Interviewer: The target is a DUF4404 family protein from Streptomyces: MGTYHFHGGVSGVQNSFGDHNQNLLVANLDELVERVRAEQPAQTSEAEQLRDELVLAATQNRPVDQSRTREWLTTIREGAGASSGVLTLVTSLTALLGL

The starting nanobody, numbered sequentially along its chain, is: QVQLQESGGGLVQAGGSLRLSCTTSGRTFGISNISWFRQAPGEEREFVGAILIERGNTYYADSVKGRFTISRDNAKNTFYLQMNSLKTEDTAVYYCAALQLTSGSSPVLIHYWGQGTQVTVSS

The two are predicted to dock like this:
């Protein structure tokens, strides 16, 4: 479990993502949503819901919903083109989340 | 960094209503959500609800669903927690919090907290 410091500034996201690299996860997530909106708009809802879940899990200091997260990542992957940055980002995010 | 100030707490009878405000100031860029938490004496801090900034969708703890509503004032960077059908079990210090990206080349999400406002629900 992560540790919270209550005083107007608290870092509490490390355990919510279940890995050791919060900065990479945040950057990958924002970039993933942006690319999905541009390159595979049919999967925009899945990317946005994935972002919502990861943000909510961080807010609540809880594990992500693994089955829903896996489903969203799979759907985004199936919509991605062979040469797309989306596929690279999905693979990286899947590995960071241990899925 | 974002700065948060709660207001609107007070004493209210069970069955009544109260609206809390959370005013954001300072650096407001990079906020992913505004959320409300509460803490009763001797208990751990409990998630109440959140509004996600980009899409405006809201989420609530089961204990308050249907009674509490989070909204945003479009003009003022102020967020509200409307609390209806209040119960004595809702008595707590209520905090607003922001999950915000830090500035810099390797940003992280950090919780920032207000100082809290007391809500007391009497029978």
């Amino acid at each position: 479990m992560g540790t919270y410091h209550f005083h107007g500034g608290v870092s509490g996201v490390q355990n919510s993502f279940g890995d050791h690299n919060q900065n990479l996860l945040v950057a990958n997530l924002d970039e993933l949503v942006e690319r999905v909106r541009a390159e595979q708009p049919a999967q925009t809802s899945e990317a946005e819901q994935l972002r919502d879940e990861l943000v909510l899990a961080a807010t609540q200091n809880r594990p992500v919903d693994q089955s829903r997260t896996r489903e969203w990542l799979t759907t985004i992957r199936e919509g991605a083109g062979a040469s797309s940055g989306v596929l690279t980002l999905v693979t990286s995010l899947t590995a960071l989340l241990g899925l | 960094q974002v700065q948060l100030q709660e207001s609107g707490g007070g004493l209210v009878q069970a069955g009544g209503s109260l609206r809390l405000s959370c005013t954001t100031s300072g650096r407001t860029f990079g906020i992913s959500n505004i959320s409300w938490f509460r803490q009763a004496p001797g208990e751990e801090r409990e998630f109440v609800g959140a509004i996600l900034i980009e899409r405006g969708n809201t989420y609530y703890a089961d204990s308050v669903k249907g009674r509490f509503t989070i909204s945003r004032d479009n003009a003022k960077n102020t967020f509200y927690l409307q609390m209806n059908s209040l119960k004595t079990e809702d008595t707590a210090v209520y905090y607003c919090a922001a999950l915000q990206l830090t500035s810099g080349s390797s940003p992280v999400l950090i919780h920032y907290w207000g100082q809290g406002t007391q809500v007391t629900v009497s029978s």

Designer: Every structure and outcome here is a computed prediction, untested by experiment.

Interviewer: What does threonine in place of the binder's Val108, in CDR3, do?

Designer: Predicted binding is weaker. Valine rests against target Asn23, and this candidate cannot be placed confidently. Threonine is similar in shape, so trading a methyl for a hydroxyl is the likely cost.

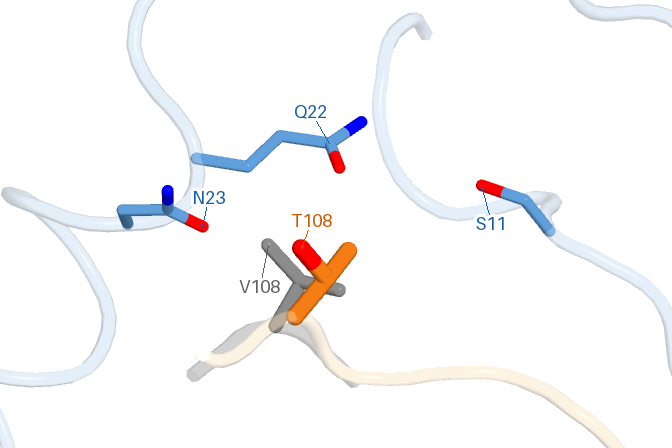
Threonine (orange) in place of Val108 (gray), overlaid on the earlier pose, with target Ser11, Gln22 and Asn23 (blue). In every panel, a dashed line is a polar contact in that particular model; only those that persist from model to model count as bonds in the text.

Interviewer: And aspartate in place of Ser35, in CDR1?

Designer: It weakens predicted binding. Serine only grazes target Thr59, and with aspartate the pose is uncertain. A charge may be hard to accommodate there.

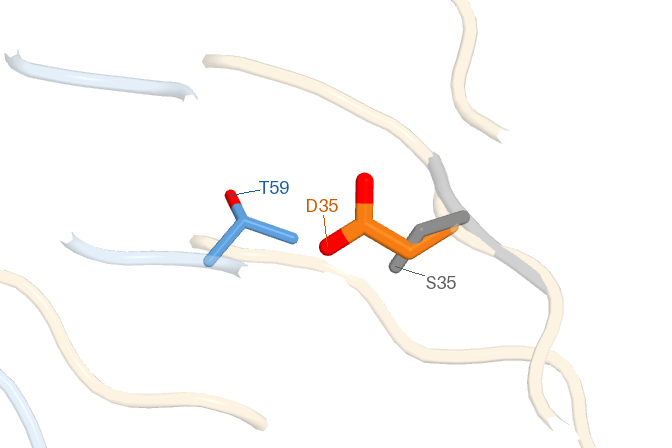
Aspartate in place of Ser35, overlaid on the earlier pose, with target Thr59.

Interviewer: What about valine in place of Ala50, in CDR2?

Designer: Binding is predicted to be weaker. Alanine just reaches target Leu56, and valine yields no reliable pose, perhaps because its branched side chain lacks room.

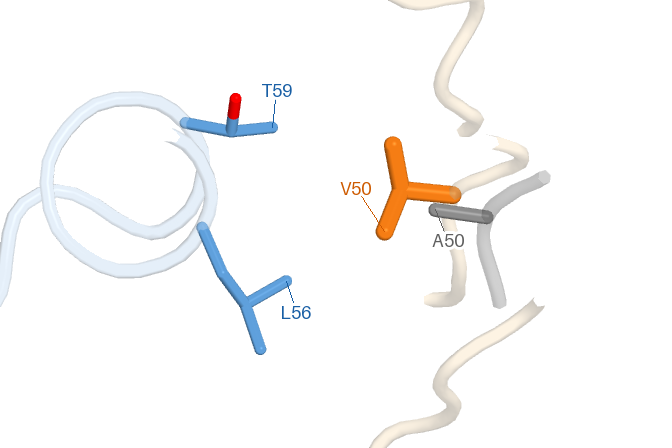
Valine in place of Ala50, with target Leu56 and Thr59.

Interviewer: How does asparagine in place of Arg55, in CDR2, fare?

Designer: Predicted binding is about the same, so the incumbent stays. Arginine lies against target Glu48 and forms salt bridges with it and Asp52, whereas asparagine hydrogen-bonds to Asp52. Binder Asn33 and Glu54 gain packing against target Val55 and Arg51 respectively, while binder Leu101 loses target Val26. These changes may cancel out.

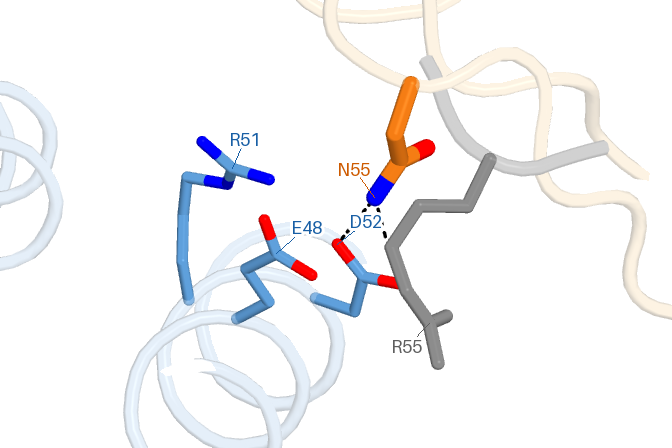
Asparagine in place of Arg55, with target Glu48, Arg51 and Asp52.

Interviewer: And asparagine in place of Tyr112, in CDR3?

Designer: Predicted binding is weaker. Tyrosine merely brushes target Gly9, and the candidate has no dependable pose. So faint a contact does not explain the loss.

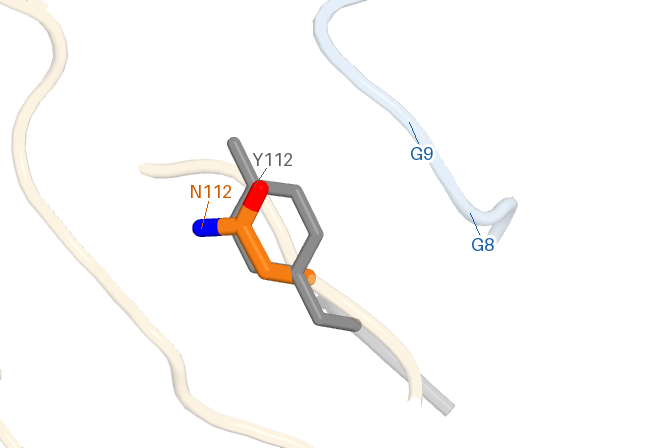
Asparagine in place of Tyr112, with target Gly8 and Gly9.

Interviewer: What happens with leucine in place of Glu54, in CDR2?

Designer: The substitution weakens predicted binding. Glutamate forms salt bridges with target Arg37 and Arg51. Leucine cannot pair with those charges, which may be why its placement is uncertain.

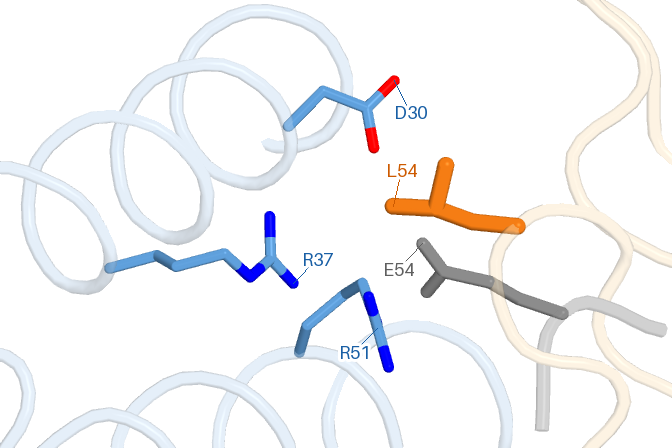
Leucine in place of Glu54, with target Asp30, Arg37 and Arg51.

Interviewer: What about tyrosine in place of Arg55?

Designer: Predicted binding comes out weaker, with no trustworthy pose. Tyrosine cannot make arginine's salt bridges to target Glu48 and Asp52. Neutral asparagine is tolerated, though, so the bulky ring may matter more than the lost charge.

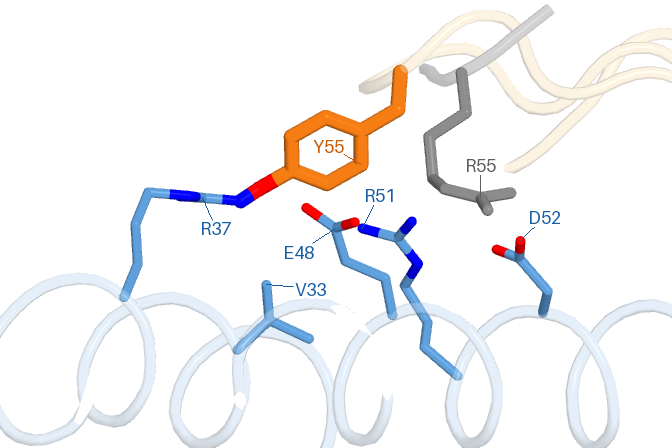
Tyrosine in place of Arg55, with target Arg37, Glu48, Arg51 and Asp52.

Interviewer: And tyrosine in place of His111, in CDR3?

Designer: This candidate is predicted to bind more weakly. Histidine sits against target Thr59, while tyrosine leaves the pose unresolved. Its larger ring may fit poorly.

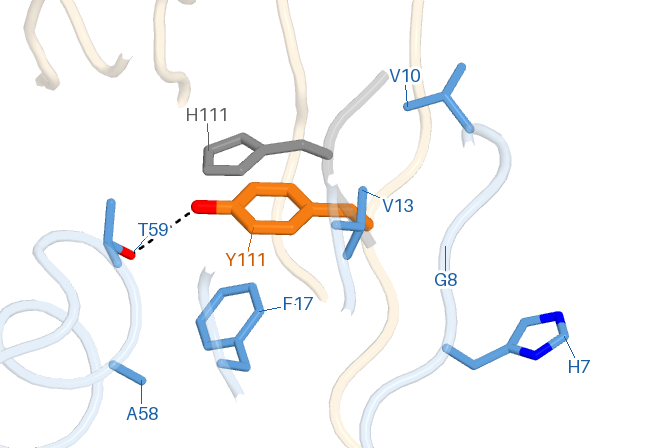
Tyrosine in place of His111, with target Phe17, Ala58 and Thr59.

Interviewer: How about aspartate in place of His111?

Designer: Predicted binding is weaker here too, and no pose is convincing. A short, charged side chain probably cannot reproduce histidine's packing against target Thr59.

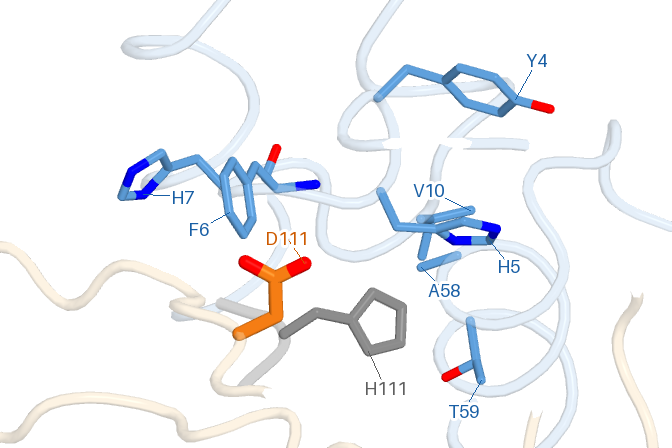
Aspartate in place of His111, with target Phe6, Ala58 and Thr59.

Interviewer: What does leucine in place of Tyr112 do?

Designer: Predicted binding is stronger, and this candidate becomes the incumbent. The pose shifts: leucine lightly touches target Tyr4 and His5 instead of Gly9, and binder Asn33 gains packing against target Val55. Given asparagine's result, a hydrophobic side chain may suit this position, though the gain could come through the repositioning.

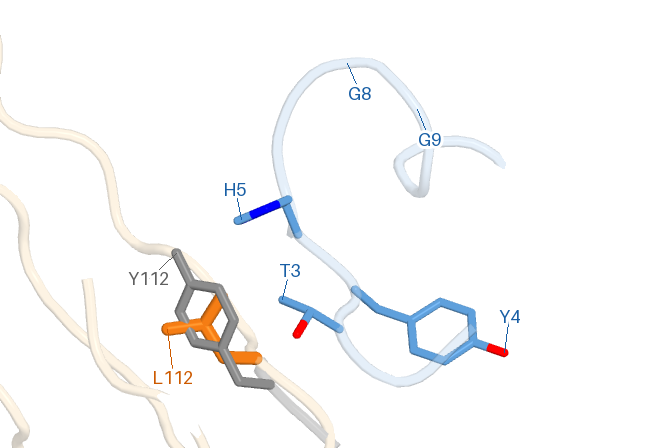
Leucine in place of Tyr112, with target Tyr4, His5 and Gly9.

Interviewer: With Leu112 carried forward, what about leucine in place of His111?

Designer: It gives weaker predicted binding. Histidine's packing against target Thr59 dwindles to a glancing touch. Aromatic, acidic and aliphatic replacements all lose ground, suggesting that histidine's particular shape and polarity matter.

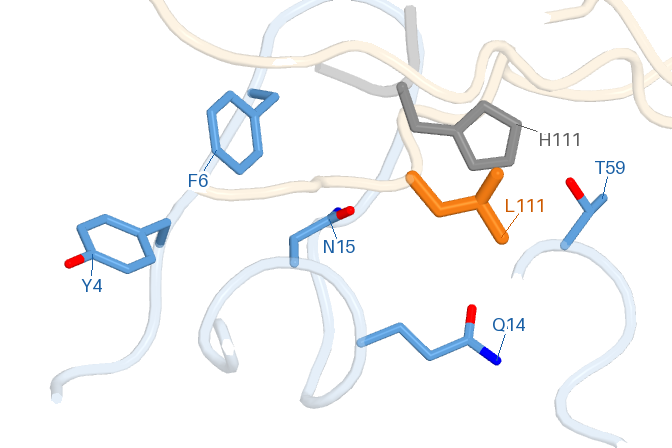
Leucine in place of His111, with target Gln14, Asn15 and Thr59.

Interviewer: And valine in place of Leu109, in CDR3?

Designer: Predicted binding is far weaker. Leucine makes a hydrophobic contact with target Val26, and the candidate cannot be positioned reliably. Valine is shorter and branches nearer the backbone, either of which could spoil the fit.

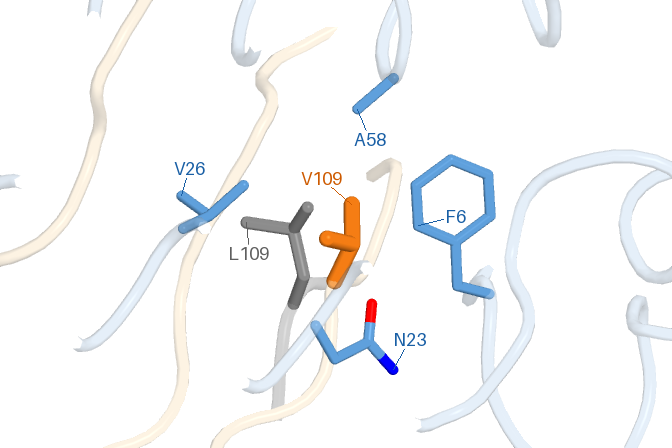
Valine in place of Leu109, overlaid on the earlier pose, with target Phe6, Asn23, Val26 and Ala58.

Interviewer: How does leucine in place of Ser32, in CDR1, fare?

Designer: It strengthens predicted binding and joins Leu112 in the incumbent. Both serine and leucine lie against target Val55, but leucine plausibly offers that nonpolar side chain more surface to bury. The pose also shifts and binder Asn33 loses its contact with Val55, so the effect may not be purely local.

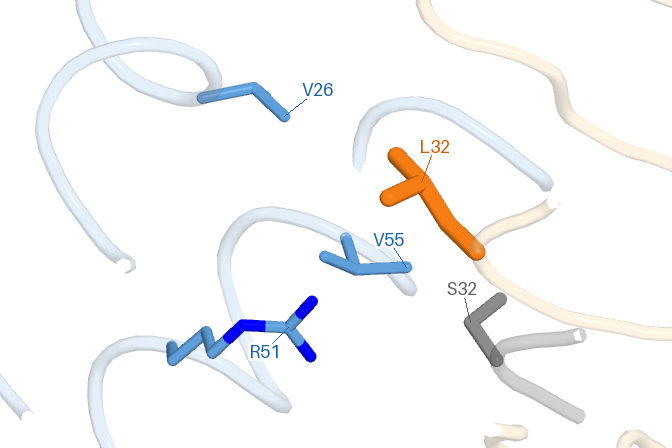
Leucine in place of Ser32, with target Val26, Arg51 and Val55.

Interviewer: What about glutamine in place of Leu52, in CDR2?

Designer: Binding is predicted to be much weaker. Leucine nestles against target Asp52 and Leu56, while glutamine gives no credible pose. Burying a polar amide beside Leu56 is probably costly.

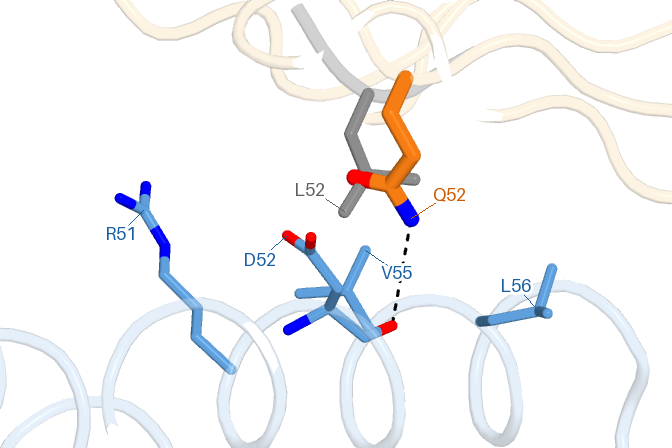
Glutamine in place of Leu52, with target Asp52, Val55 and Leu56.

Interviewer: And isoleucine in place of Leu109?

Designer: Predicted binding is far weaker. In the incumbent, leucine contacts target Asn23 and Val26 and makes a backbone hydrogen bond to Asn23. Isoleucine keeps Val26 and reaches target Phe17 but loses Asn23, and binder Leu32 loses target Val55. Like valine, isoleucine branches at the beta carbon, which this position seems to tolerate badly.

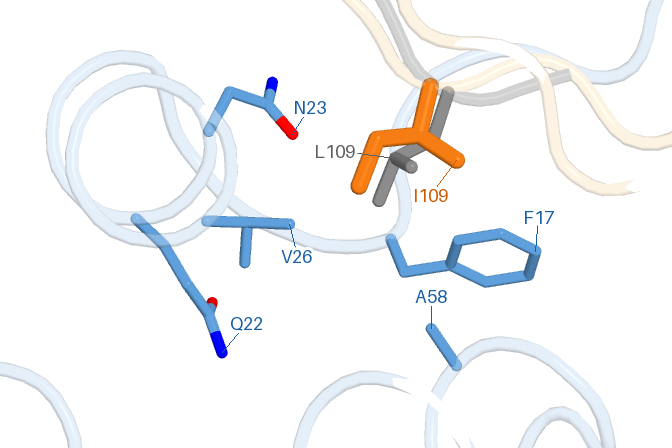
Isoleucine in place of Leu109, with target Phe17, Asn23 and Val26.

Interviewer: What happens with lysine in place of Arg55?

Designer: Predicted binding becomes much weaker. Arginine bridges to target Glu48 and Asp52 despite the like charge of target Arg37 nearby, whereas lysine leaves the pose in doubt. Charge alone seems insufficient. Arginine and asparagine both have flat hydrogen-bonding groups, which may suit Asp52 better.

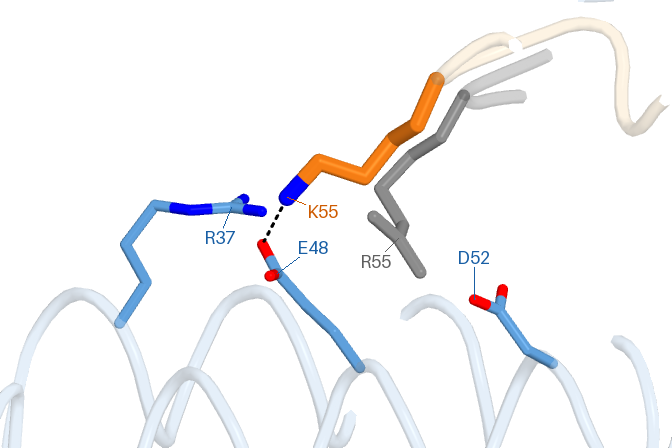
Lysine in place of Arg55, with target Arg37, Glu48 and Asp52.

Interviewer: And methionine in place of Leu52?

Designer: Predicted binding is stronger, making this the incumbent. Methionine keeps the contacts with target Asp52 and Leu56 and adds Val55. Its flexible chain probably reaches further while remaining nonpolar, unlike glutamine.

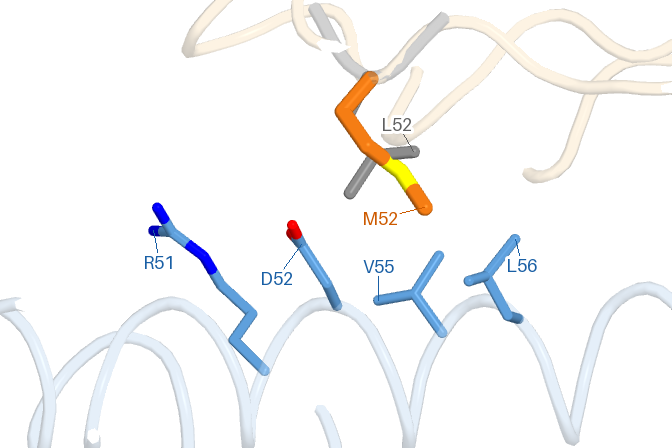
Methionine in place of Leu52, with target Asp52, Val55 and Leu56.

Interviewer: Which design is best overall?

Designer: The one carrying Leu32, Met52 and Leu112. Its predicted binding is far stronger than the starting design's, and its interface is modelled confidently: QVQLQESGGGLVQAGGSLRLSCTTSGRTFGILNISWFRQAPGEEREFVGAIMIERGNTYYADSVKGRFTISRDNAKNTFYLQMNSLKTEDTAVYYCAALQLTSGSSPVLIHLWGQGTQVTVSS

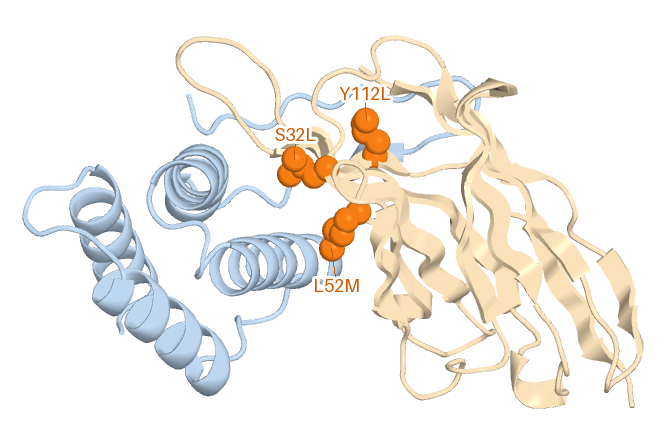
The final complex, with the target pale blue, the binder pale orange, and binder Leu32, Met52 and Leu112 as orange spheres.

Interviewer: What does this target want from a binder?

Designer: The predictions favor nonpolar cover for the target's helical Val55 and Leu56, supplied by binder Leu32, Met52 and Tyr59. Polar partners surround it: binder Glu54 pairs with target Arg37, binder Arg55 with target Glu48 and Asp52, and binder Asn57 and Tyr59 hydrogen-bond to that same aspartate. Binder Asn33 and Phe37 engage target Thr59.

In CDR3, they favor Leu109 against target Val26, with its backbone bond to Asn23. They also favor His111, which in the final model lies against target Phe17 and Thr59 and pairs backbones with Asn15, and binder Leu112, now against target Gln14.

On the binder, they argue against beta branching at 109, replacing His111, polar amides at 52 or 112, leucine at 54, and lysine or tyrosine at 55. They also prefer Ser35, Ala50 and Val108 to their charged, bulkier and more polar replacements, respectively. Similar charge or hydrophobicity is not enough to preserve predicted binding, since shape appears to matter as well.